# Tuning a nanobody against a bacterial DUF4440 protein

The surface this nanobody covers spans helices, strands and loops of a bacterial DUF4440 domain-containing protein, and it mixes aromatic rings, prolines and charges of both signs. Every structure and binding verdict here is computed, not measured.

Target sequence: MVLPPELARVLTDYEAYWKAGDAAALARLFTDDGFVLPPGQPLVRGRAAIQKLYTGPGSPLSLRAFAYAMHGKVGYIIGGFSPERGTPDEGKFTLTLRKDKHGRWLIVSDMDNFNRRRP

Starting nanobody: QVQLQESGGGLVQAGGSLRLSCAASGRTNDDFRVAWFRQTPGKEREFVAAIFWSDGYTLYADSVKGRLTISRGNAKNTVSLQMNVLKPDDTAVYYCAASLGMSRSKYDYWGQGTQVTVSS

A model of the two together, with the target as the first chain:
């Protein structure tokens, strides 16, 4: 899957900031009132809370896109995540996106869960 | 807080085996997830293997698949990495890392590392 450059930057920047442990930069990828919807936990709303959620040491991360669409100033990406490119996906995610007044695509909501075998 | 301690590193001939162990102390939960990473000087940390504690689900890097096996240990909150048919390219500092249920590949707790050296 090849993303348009403006959407591809969202994933590329996310990977880079995640690896660097740069929680402030990660939070700035979201709209001011953005959401993280983590597995098994209450939602996290707003850049300040998202920055706090992501505070900690950096970790390896690779993101792959499976599908996307853009309609006006709204869009989405469906993808998978893993600890390293070429490794089977650890889980999958959806991003809902909005283009701001400066032409940047920002994350409105980021929902994910792990791929796990059931007993 | 979770604290992690690796053990079992050392010097081994190519083709040999080692078993690494990672012991976690402190408060854990049912979402406890452990991974092994390795690092050589001048390179980024490389993923090796991970295990989800609750269901035993495992994940391996392609470079180690079939040679290395991650498993839950017999003692509470321990994880083992069985390393077989070792190659000089496997020489690295091996780090244990853990998550208590956070999203994605986010590991908040890291051990100090154990050196594995594979001689030709």

Numbering runs sequentially along each chain, with no antibody scheme. Each round swaps nanobody residues in the reference, the best design so far. CDR1, CDR2 and CDR3 are the nanobody's binding loops.

## 1. Positions 54, 105 and 107

Does predicted binding survive Ser54Leu + Ser105Thr + Tyr107Trp intact? No, it weakens.

In CDR2, leucine cannot make Ser54's hydrogen bond to target Arg116, and the binder's Asp55 loses its salt bridge to that arginine too. In CDR3, Thr105 shifts its hydrogen bond from target Glu90 to the Pro60 backbone, while Trp107 keeps a backbone bond to target Ser59. Releasing Arg116 may be the cost, but no swap is isolated.

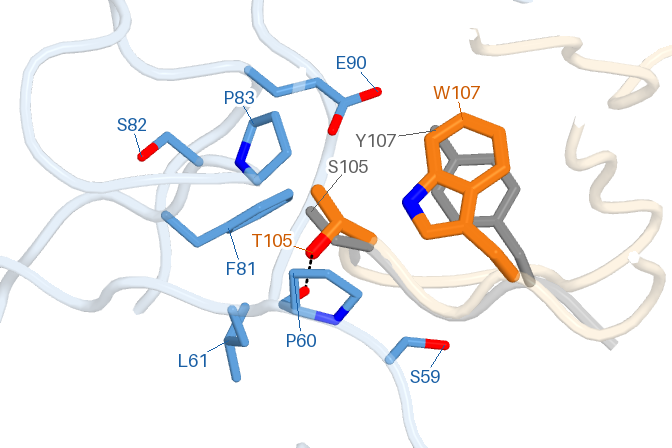
Ser105Thr and Tyr107Trp near target Ser59, Pro60 and Glu90, with old side chains gray, new ones orange and target residues blue. The close-ups each come from a single predicted structure, whose polar contacts are dashed; a bond that most other predictions lack is treated as absent in the text.

## 2. Position 105

Is the target predicted to be bound less tightly after Ser105Lys? No, about equally tightly.

Ser105 touches target Pro83 and hydrogen-bonds to Glu90. Lysine instead reaches an aromatic, acidic pocket, lying against target Trp18 and Phe81 and pairing with Asp112. The binder's Arg104 loses its contacts there with Tyr14, Trp18 and Phe81, so one cation seems merely to displace another.

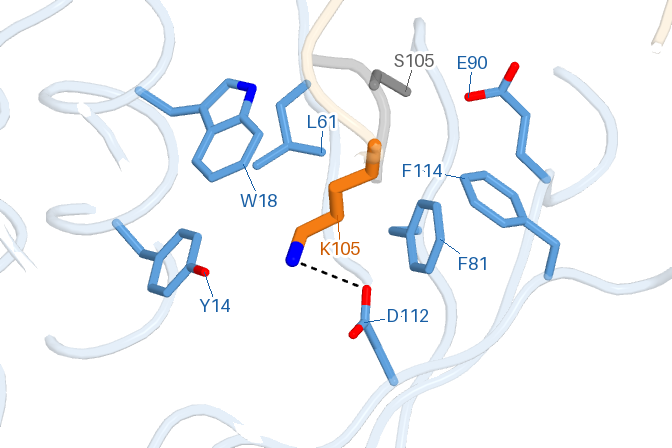
Ser105Lys with target Trp18, Phe81, Glu90 and Asp112.

## 3. Position 33

Does the Arg33Met variant show enhanced predicted affinity over the reference? No, it is comparable.

This CDR1 arginine forms a salt bridge with target Glu90 and rests against Phe114; neutral methionine only grazes them. The bridge looks dispensable, perhaps because the binder's Tyr107 picks up a hydrogen bond to Glu90.

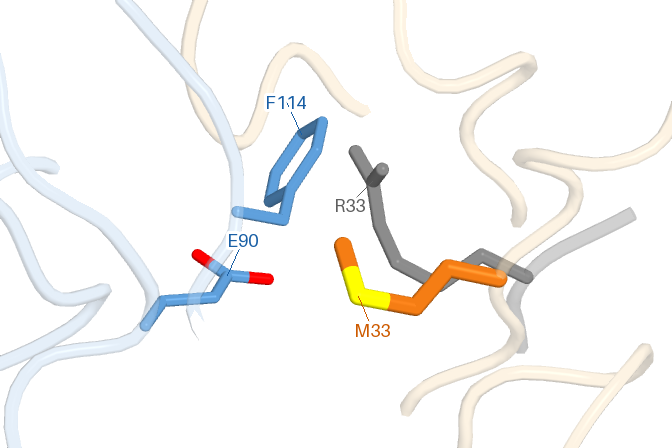
Arg33Met beside target Glu90 and Phe114.

## 4. Positions 52, 105 and 106

Quick check on Phe52Tyr + Ser105Trp + Lys106Val: gain, loss or wash? A large predicted loss.

Tyr52 in CDR2 gives up target Phe114 and hydrogen-bonds to Glu90. In CDR3, bulky Trp105 takes over Lys106's place against target Trp18 and Tyr54, and Val106 moves to Phe81. The rearranged loop may fit poorly, though the blame cannot be divided.

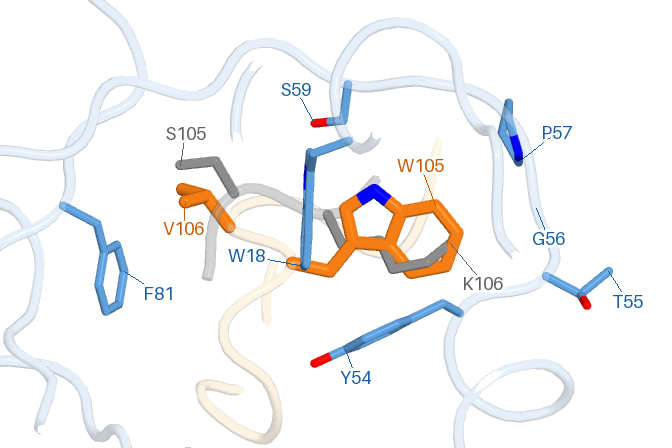
Ser105Trp and Lys106Val with target Trp18, Tyr54 and Phe81.

## 5. Positions 33, 52 and 59

Is Arg33Met + Phe52Gly + Leu59Tyr worth pursuing for binding? No, it is predicted to bind worse.

Met33 turns from target Glu90 and Phe114 to Arg116. Glycine removes the ring that touched target Phe114 and Arg116. Of Leu59's target partners, Pro83, Thr87, Pro88 and Glu90, tyrosine keeps only the last. Since Arg33Met alone is neutral, suspicion falls on the CDR2 swaps or the combination.

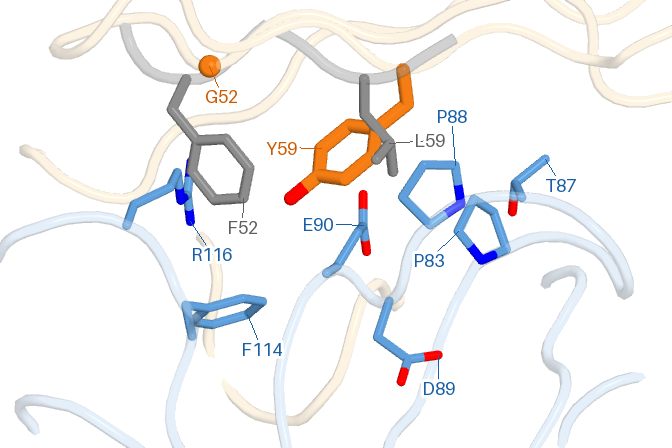
Leu59Tyr and Phe52Gly with target Pro83, Glu90, Phe114 and Arg116.

## 6. Positions 104 and 105

How does Arg104Pro + Ser105Lys compare with the reference in predicted affinity? It matches closely.

Proline gives up Arg104's hydrogen bond to target Tyr14 and salt bridge to Asp110. Lys105, however, enters the pocket, lies among its aromatics and leucines, and pairs with target Asp110 and Asp112. The pocket apparently accepts a cation from either position.

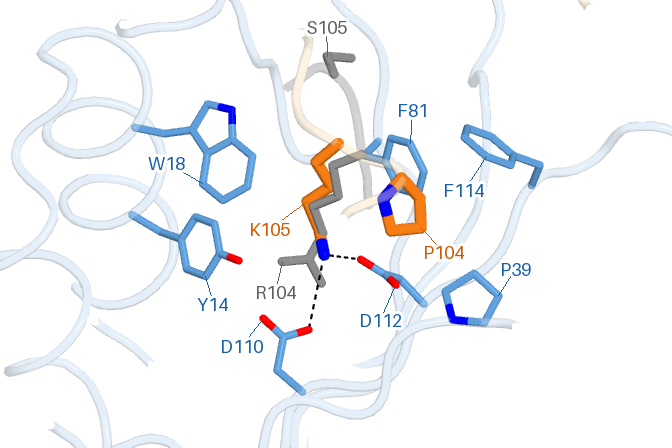
Arg104Pro and Ser105Lys with target Tyr14, Trp18, Asp110 and Asp112.

## 7. Positions 54, 104 and 108

Does modelled binding come through Ser54Tyr + Arg104Phe + Asp108Tyr intact? No, it weakens.

Phe104 nestles among target Tyr14, Trp18, Phe81 and Phe93 but offers the aspartates no charge, which suggests that filling the pocket is not enough. Tyr54 in the binder also loses the bond to target Arg116, clouding that inference. In CDR3, Tyr108 adds a hydrogen bond to the target's Leu53 backbone, where Asp108 made little contact.

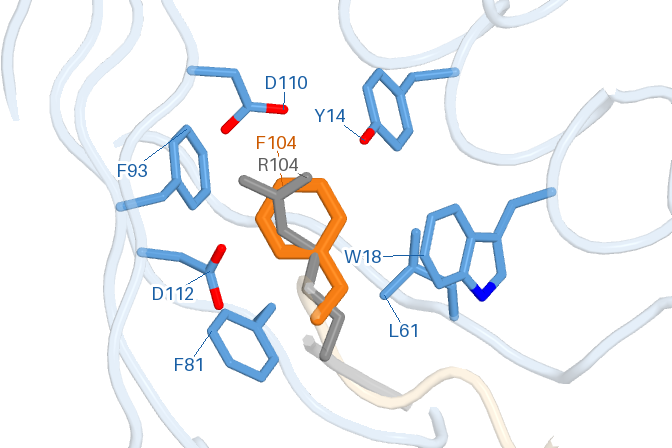
Arg104Phe among target Tyr14, Trp18, Phe93 and Asp110.

## 8. Position 105

Should we expect the target to be bound less tightly after Ser105Ile? Yes, less tightly.

Isoleucine touches more of the target, adding Leu61, Phe81 and Ser82, but cannot make serine's hydrogen bond to Glu90. Pressing a branched, oily group against that carboxylate may cost more than the extra contact earns.

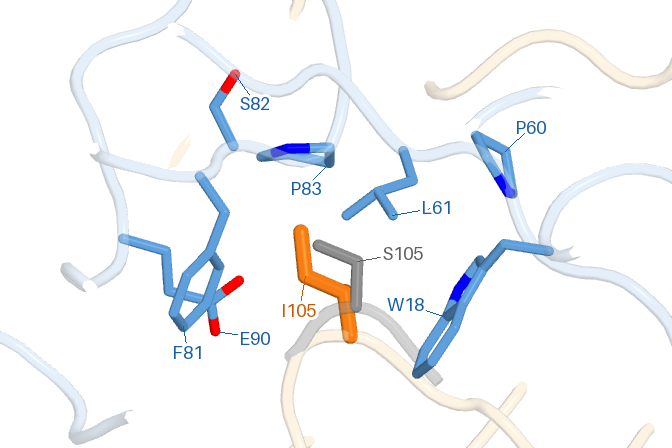
Ser105Ile with target Leu61, Phe81, Pro83 and Glu90.

## 9. Position 106

Does Lys106Val enhance predicted affinity over the reference? No, it is sharply diminished.

Lysine's long side chain lies against target Trp18 and Tyr54; short valine reaches only Trp18. Both reach and a positive charge near aromatic rings plausibly matter. This swap could by itself account for round 4.

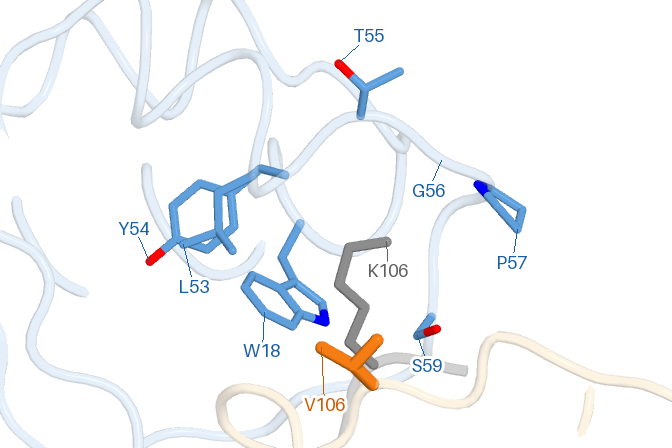
Lys106Val near target Trp18 and Tyr54.

## 10. Positions 102, 104 and 105

Gain, loss or wash for Met102Ser + Arg104Lys + Ser105Tyr? A predicted gain, and this becomes the reference.

Lys104 keeps the hydrogen bond to target Tyr14, pairs with both Asp110 and Asp112, and adds Leu61, Leu63 and Phe93 to arginine's neighbours. Its slimmer tip may fit the pocket better. Tyr105 trades a hydrogen bond to target Glu90 for contact with Phe81, Glu90 and Phe114. Position 102 stays marginal, while the binder's Ser103 gains a hydrogen bond to target Tyr54. The credit belongs to the set.

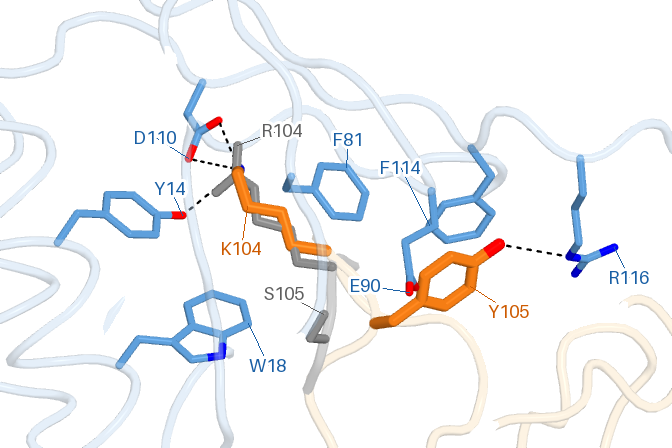
Arg104Lys and Ser105Tyr with target Tyr14, Trp18, Asp110 and Phe114.

## 11. Position 104

Is the Lys104Pro variant worth pursuing? No, it is predicted to bind far worse.

Proline touches target Pro39, Phe81, Asp112 and Phe114 but loses lysine's salt bridges and its bond to Tyr14. Unlike in round 6, no lysine at 105 can step in, which probably explains the different outcome.

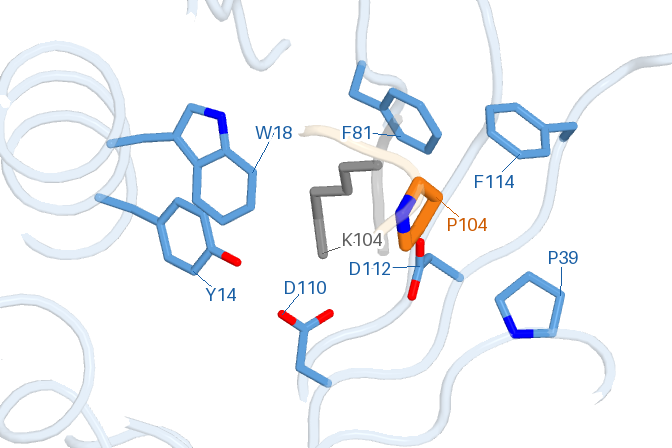
Lys104Pro with target Tyr14, Pro39, Asp110 and Asp112.

## 12. Positions 54, 103 and 105

Where does Ser54Leu + Ser103Gly + Tyr105Arg stand against the reference? Its predicted affinity falls short.

Arg105 leaves tyrosine's site for the pocket, taking target Tyr14 and Trp18 from Lys104, much as the cations compete in round 2. Gly103 lacks the hydroxyl that bonded to target Tyr54 and Asp112, and Leu54 again lets go of Arg116. Any of these may contribute.

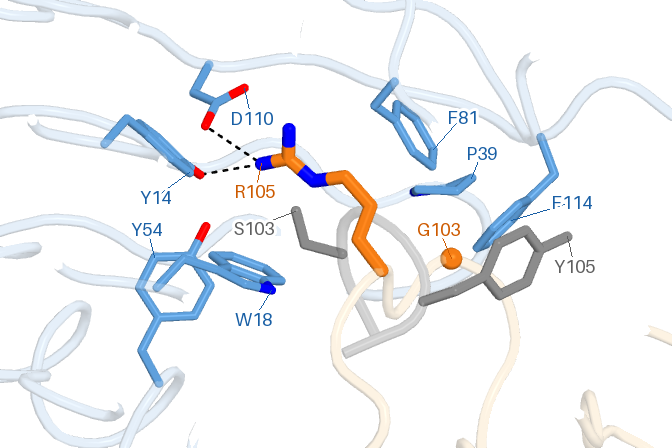
Tyr105Arg and Ser103Gly with target Tyr14, Trp18, Tyr54 and Asp110.

## 13. Position 52

Does predicted binding survive Phe52Glu? Yes, and it improves, so the swap joins the reference.

Phe52 rests against target Arg116, whereas glutamate only brushes it. The binder's Ser54 loses its bond to that arginine, and framework Glu44 gains a salt bridge to target Lys19. Local contacts do not explain the gain, though an acid may suit this arginine-rich tail of the target.

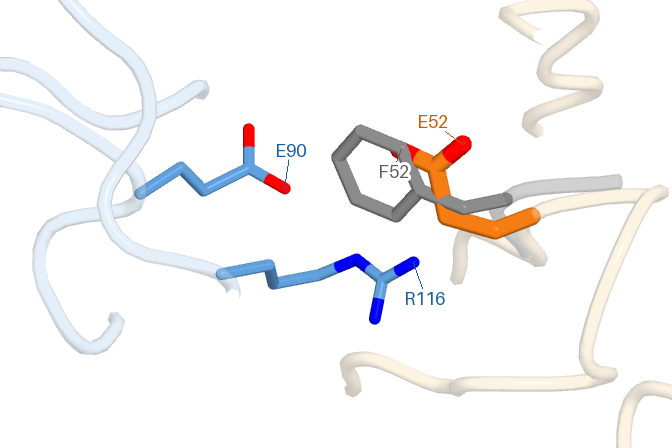
Phe52Glu near target Glu90 and Arg116.

## 14. Positions 59 and 105

Will the modelled grip on the target loosen after Leu59Phe + Tyr105Gln? No, it tightens, and both swaps are carried forward.

Phe59 leaves target Pro83, Pro88 and Glu90 for Arg116, where a ring can favour a positive charge. Smaller, polar Gln105 keeps target Phe114 but releases Phe81 and Glu90, while framework Phe37 gains Pro83. Relieved crowding is possible, but neither swap is tested alone.

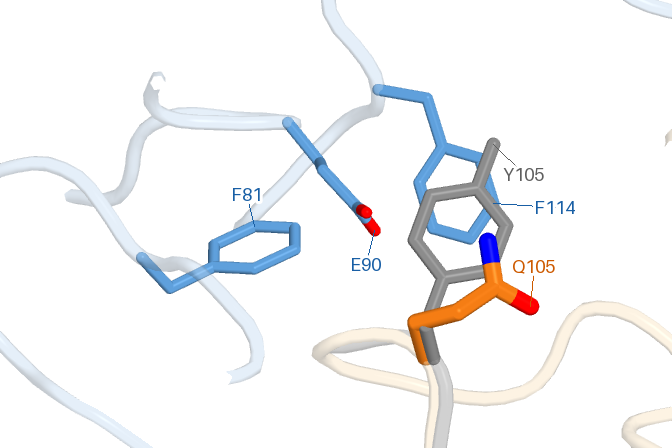
Tyr105Gln with target Phe81, Glu90 and Phe114.

## 15. Position 33

Does Arg33His show enhanced predicted affinity over the reference? No, it is comparable.

Shorter, mostly neutral histidine drops the salt bridge to target Glu90, which the binder's Gln105 now touches. As with methionine, the bridge seems to be worth little. The reference keeps arginine.

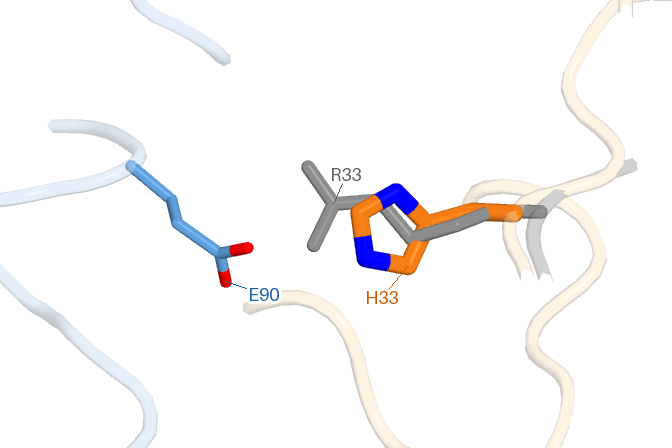
Arg33His beside target Glu90.

## 16. Position 101

Is Gly101Phe a gain, a loss or a wash? A predicted wash, so glycine stays.

Where this CDR3 glycine hardly meets the target, the ring lies against Phe114 and Arg118. The binder's Glu52 gains a salt bridge to target Arg116, but Phe59 loses touch with it. These changes may cancel.

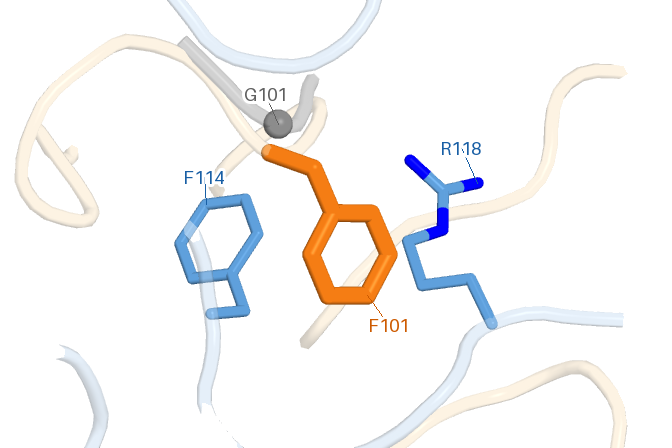
Gly101Phe against target Phe114 and Arg118.

## 17. Positions 59 and 107

Is Phe59Val + Tyr107Trp worth pursuing for binding? No, the prediction is far worse.

Small Val59 loses target Arg116 and finds no lasting partner. Trp107 retains the backbone bond to target Ser59 and leans on that residue. Meanwhile, the binder's Arg33 leaves target Glu90 and approaches Arg118, a like charge. Tyr107Trp also appears in round 1's loss, but never alone.

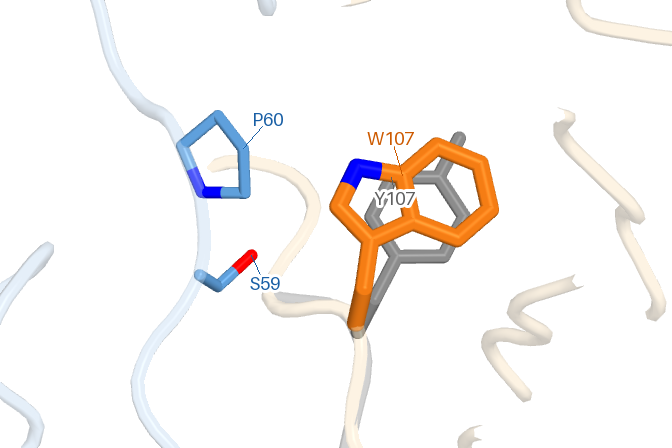
Tyr107Trp beside target Ser59 and Pro60.

## 18. Positions 54 and 106

How does Ser54Leu + Lys106Leu compare with the reference? It falls far short in predicted affinity.

Leu106 still touches target Trp18 and Tyr54, but loses lysine's hydrogen bond to the Pro57 backbone. The nanobody shifts, breaking framework links to target Lys19, Pro83 and Glu84. Ser54 is already peripheral in the reference, so round 9 makes the missing lysine the likelier cause.

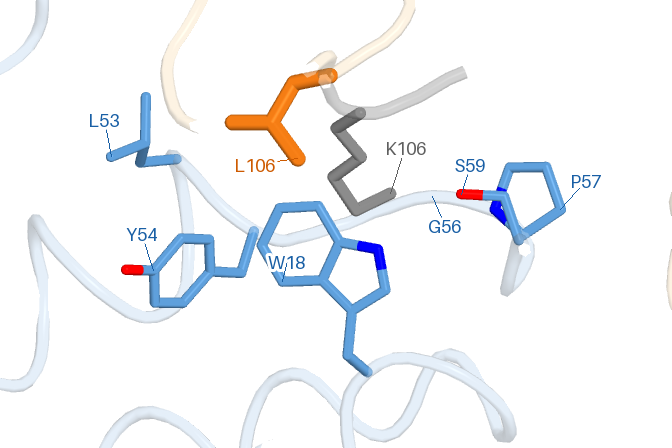
Lys106Leu with target Trp18, Tyr54 and Pro57.

## 19. Positions 57, 104 and 106

Does predicted binding survive Tyr57Arg + Lys104Leu + Lys106Trp? No, it weakens drastically.

The nanobody cannot be placed reliably, so its new contacts are unknown. The swaps remove both CDR3 lysines and put a positive charge where the binder's Tyr57, in CDR2, touched target Arg116. Each is a plausible liability.

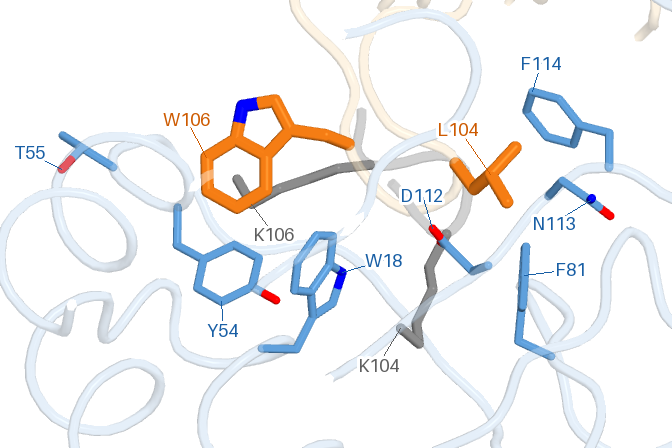
Lys104Leu and Lys106Trp with target Trp18, Tyr54 and Asp112, in an uncertain placement.

## What this target wants

The best design comes from round 14 and differs from the start by Phe52Glu + Leu59Phe + Met102Ser + Arg104Lys + Ser105Gln. It is predicted to bind far better, with a confidently modelled interface.

Final nanobody: QVQLQESGGGLVQAGGSLRLSCAASGRTNDDFRVAWFRQTPGKEREFVAAIEWSDGYTFYADSVKGRLTISRGNAKNTVSLQMNVLKPDDTAVYYCAASLGSSKQKYDYWGQGTQVTVSS

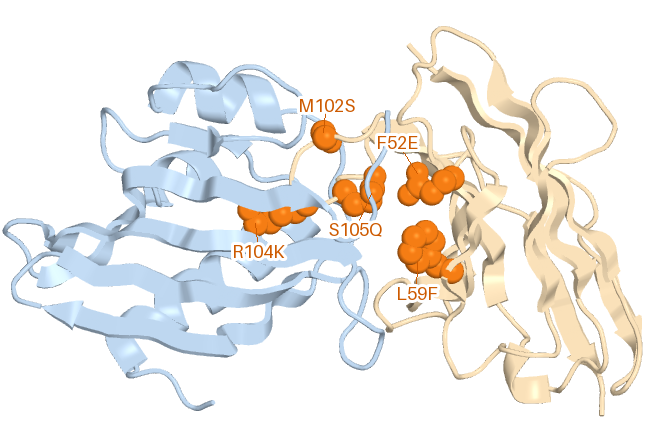
The final complex, with the target pale blue, the binder pale orange and side chains that differ from the start as orange spheres.

Above all, the predictions favor two CDR3 lysines. Lys104 fills the aromatic pocket and pairs with target Asp110 and Asp112. Lys106 lies against target Trp18 and Tyr54 and bonds to the Pro57 backbone. Beside them, Ser103 hydrogen-bonds to target Tyr54 and Asp112, and position 105 accommodates glutamine or tyrosine against target Phe114.

In CDR2, the predictions favor acids and rings facing the target's arginines. In the final model, the binder's Glu52 pairs with target Arg118 and Asp55 with Arg116, which the binder's Tyr57 and Phe59 also touch. Framework Phe37, Phe47 and Trp110 cover the target's prolines, while positions 33 and 101 tolerate the swaps tried alone.

The predictions argue against leaving the pocket without a cation, replacing Lys106 with a hydrophobic residue, or putting isoleucine at 105. A second cation competing for the pocket brings no benefit. Bulky residues at binder position 54 and tryptophan at 107 appear only in losing combinations, so they deserve caution, though their individual effects are unknown.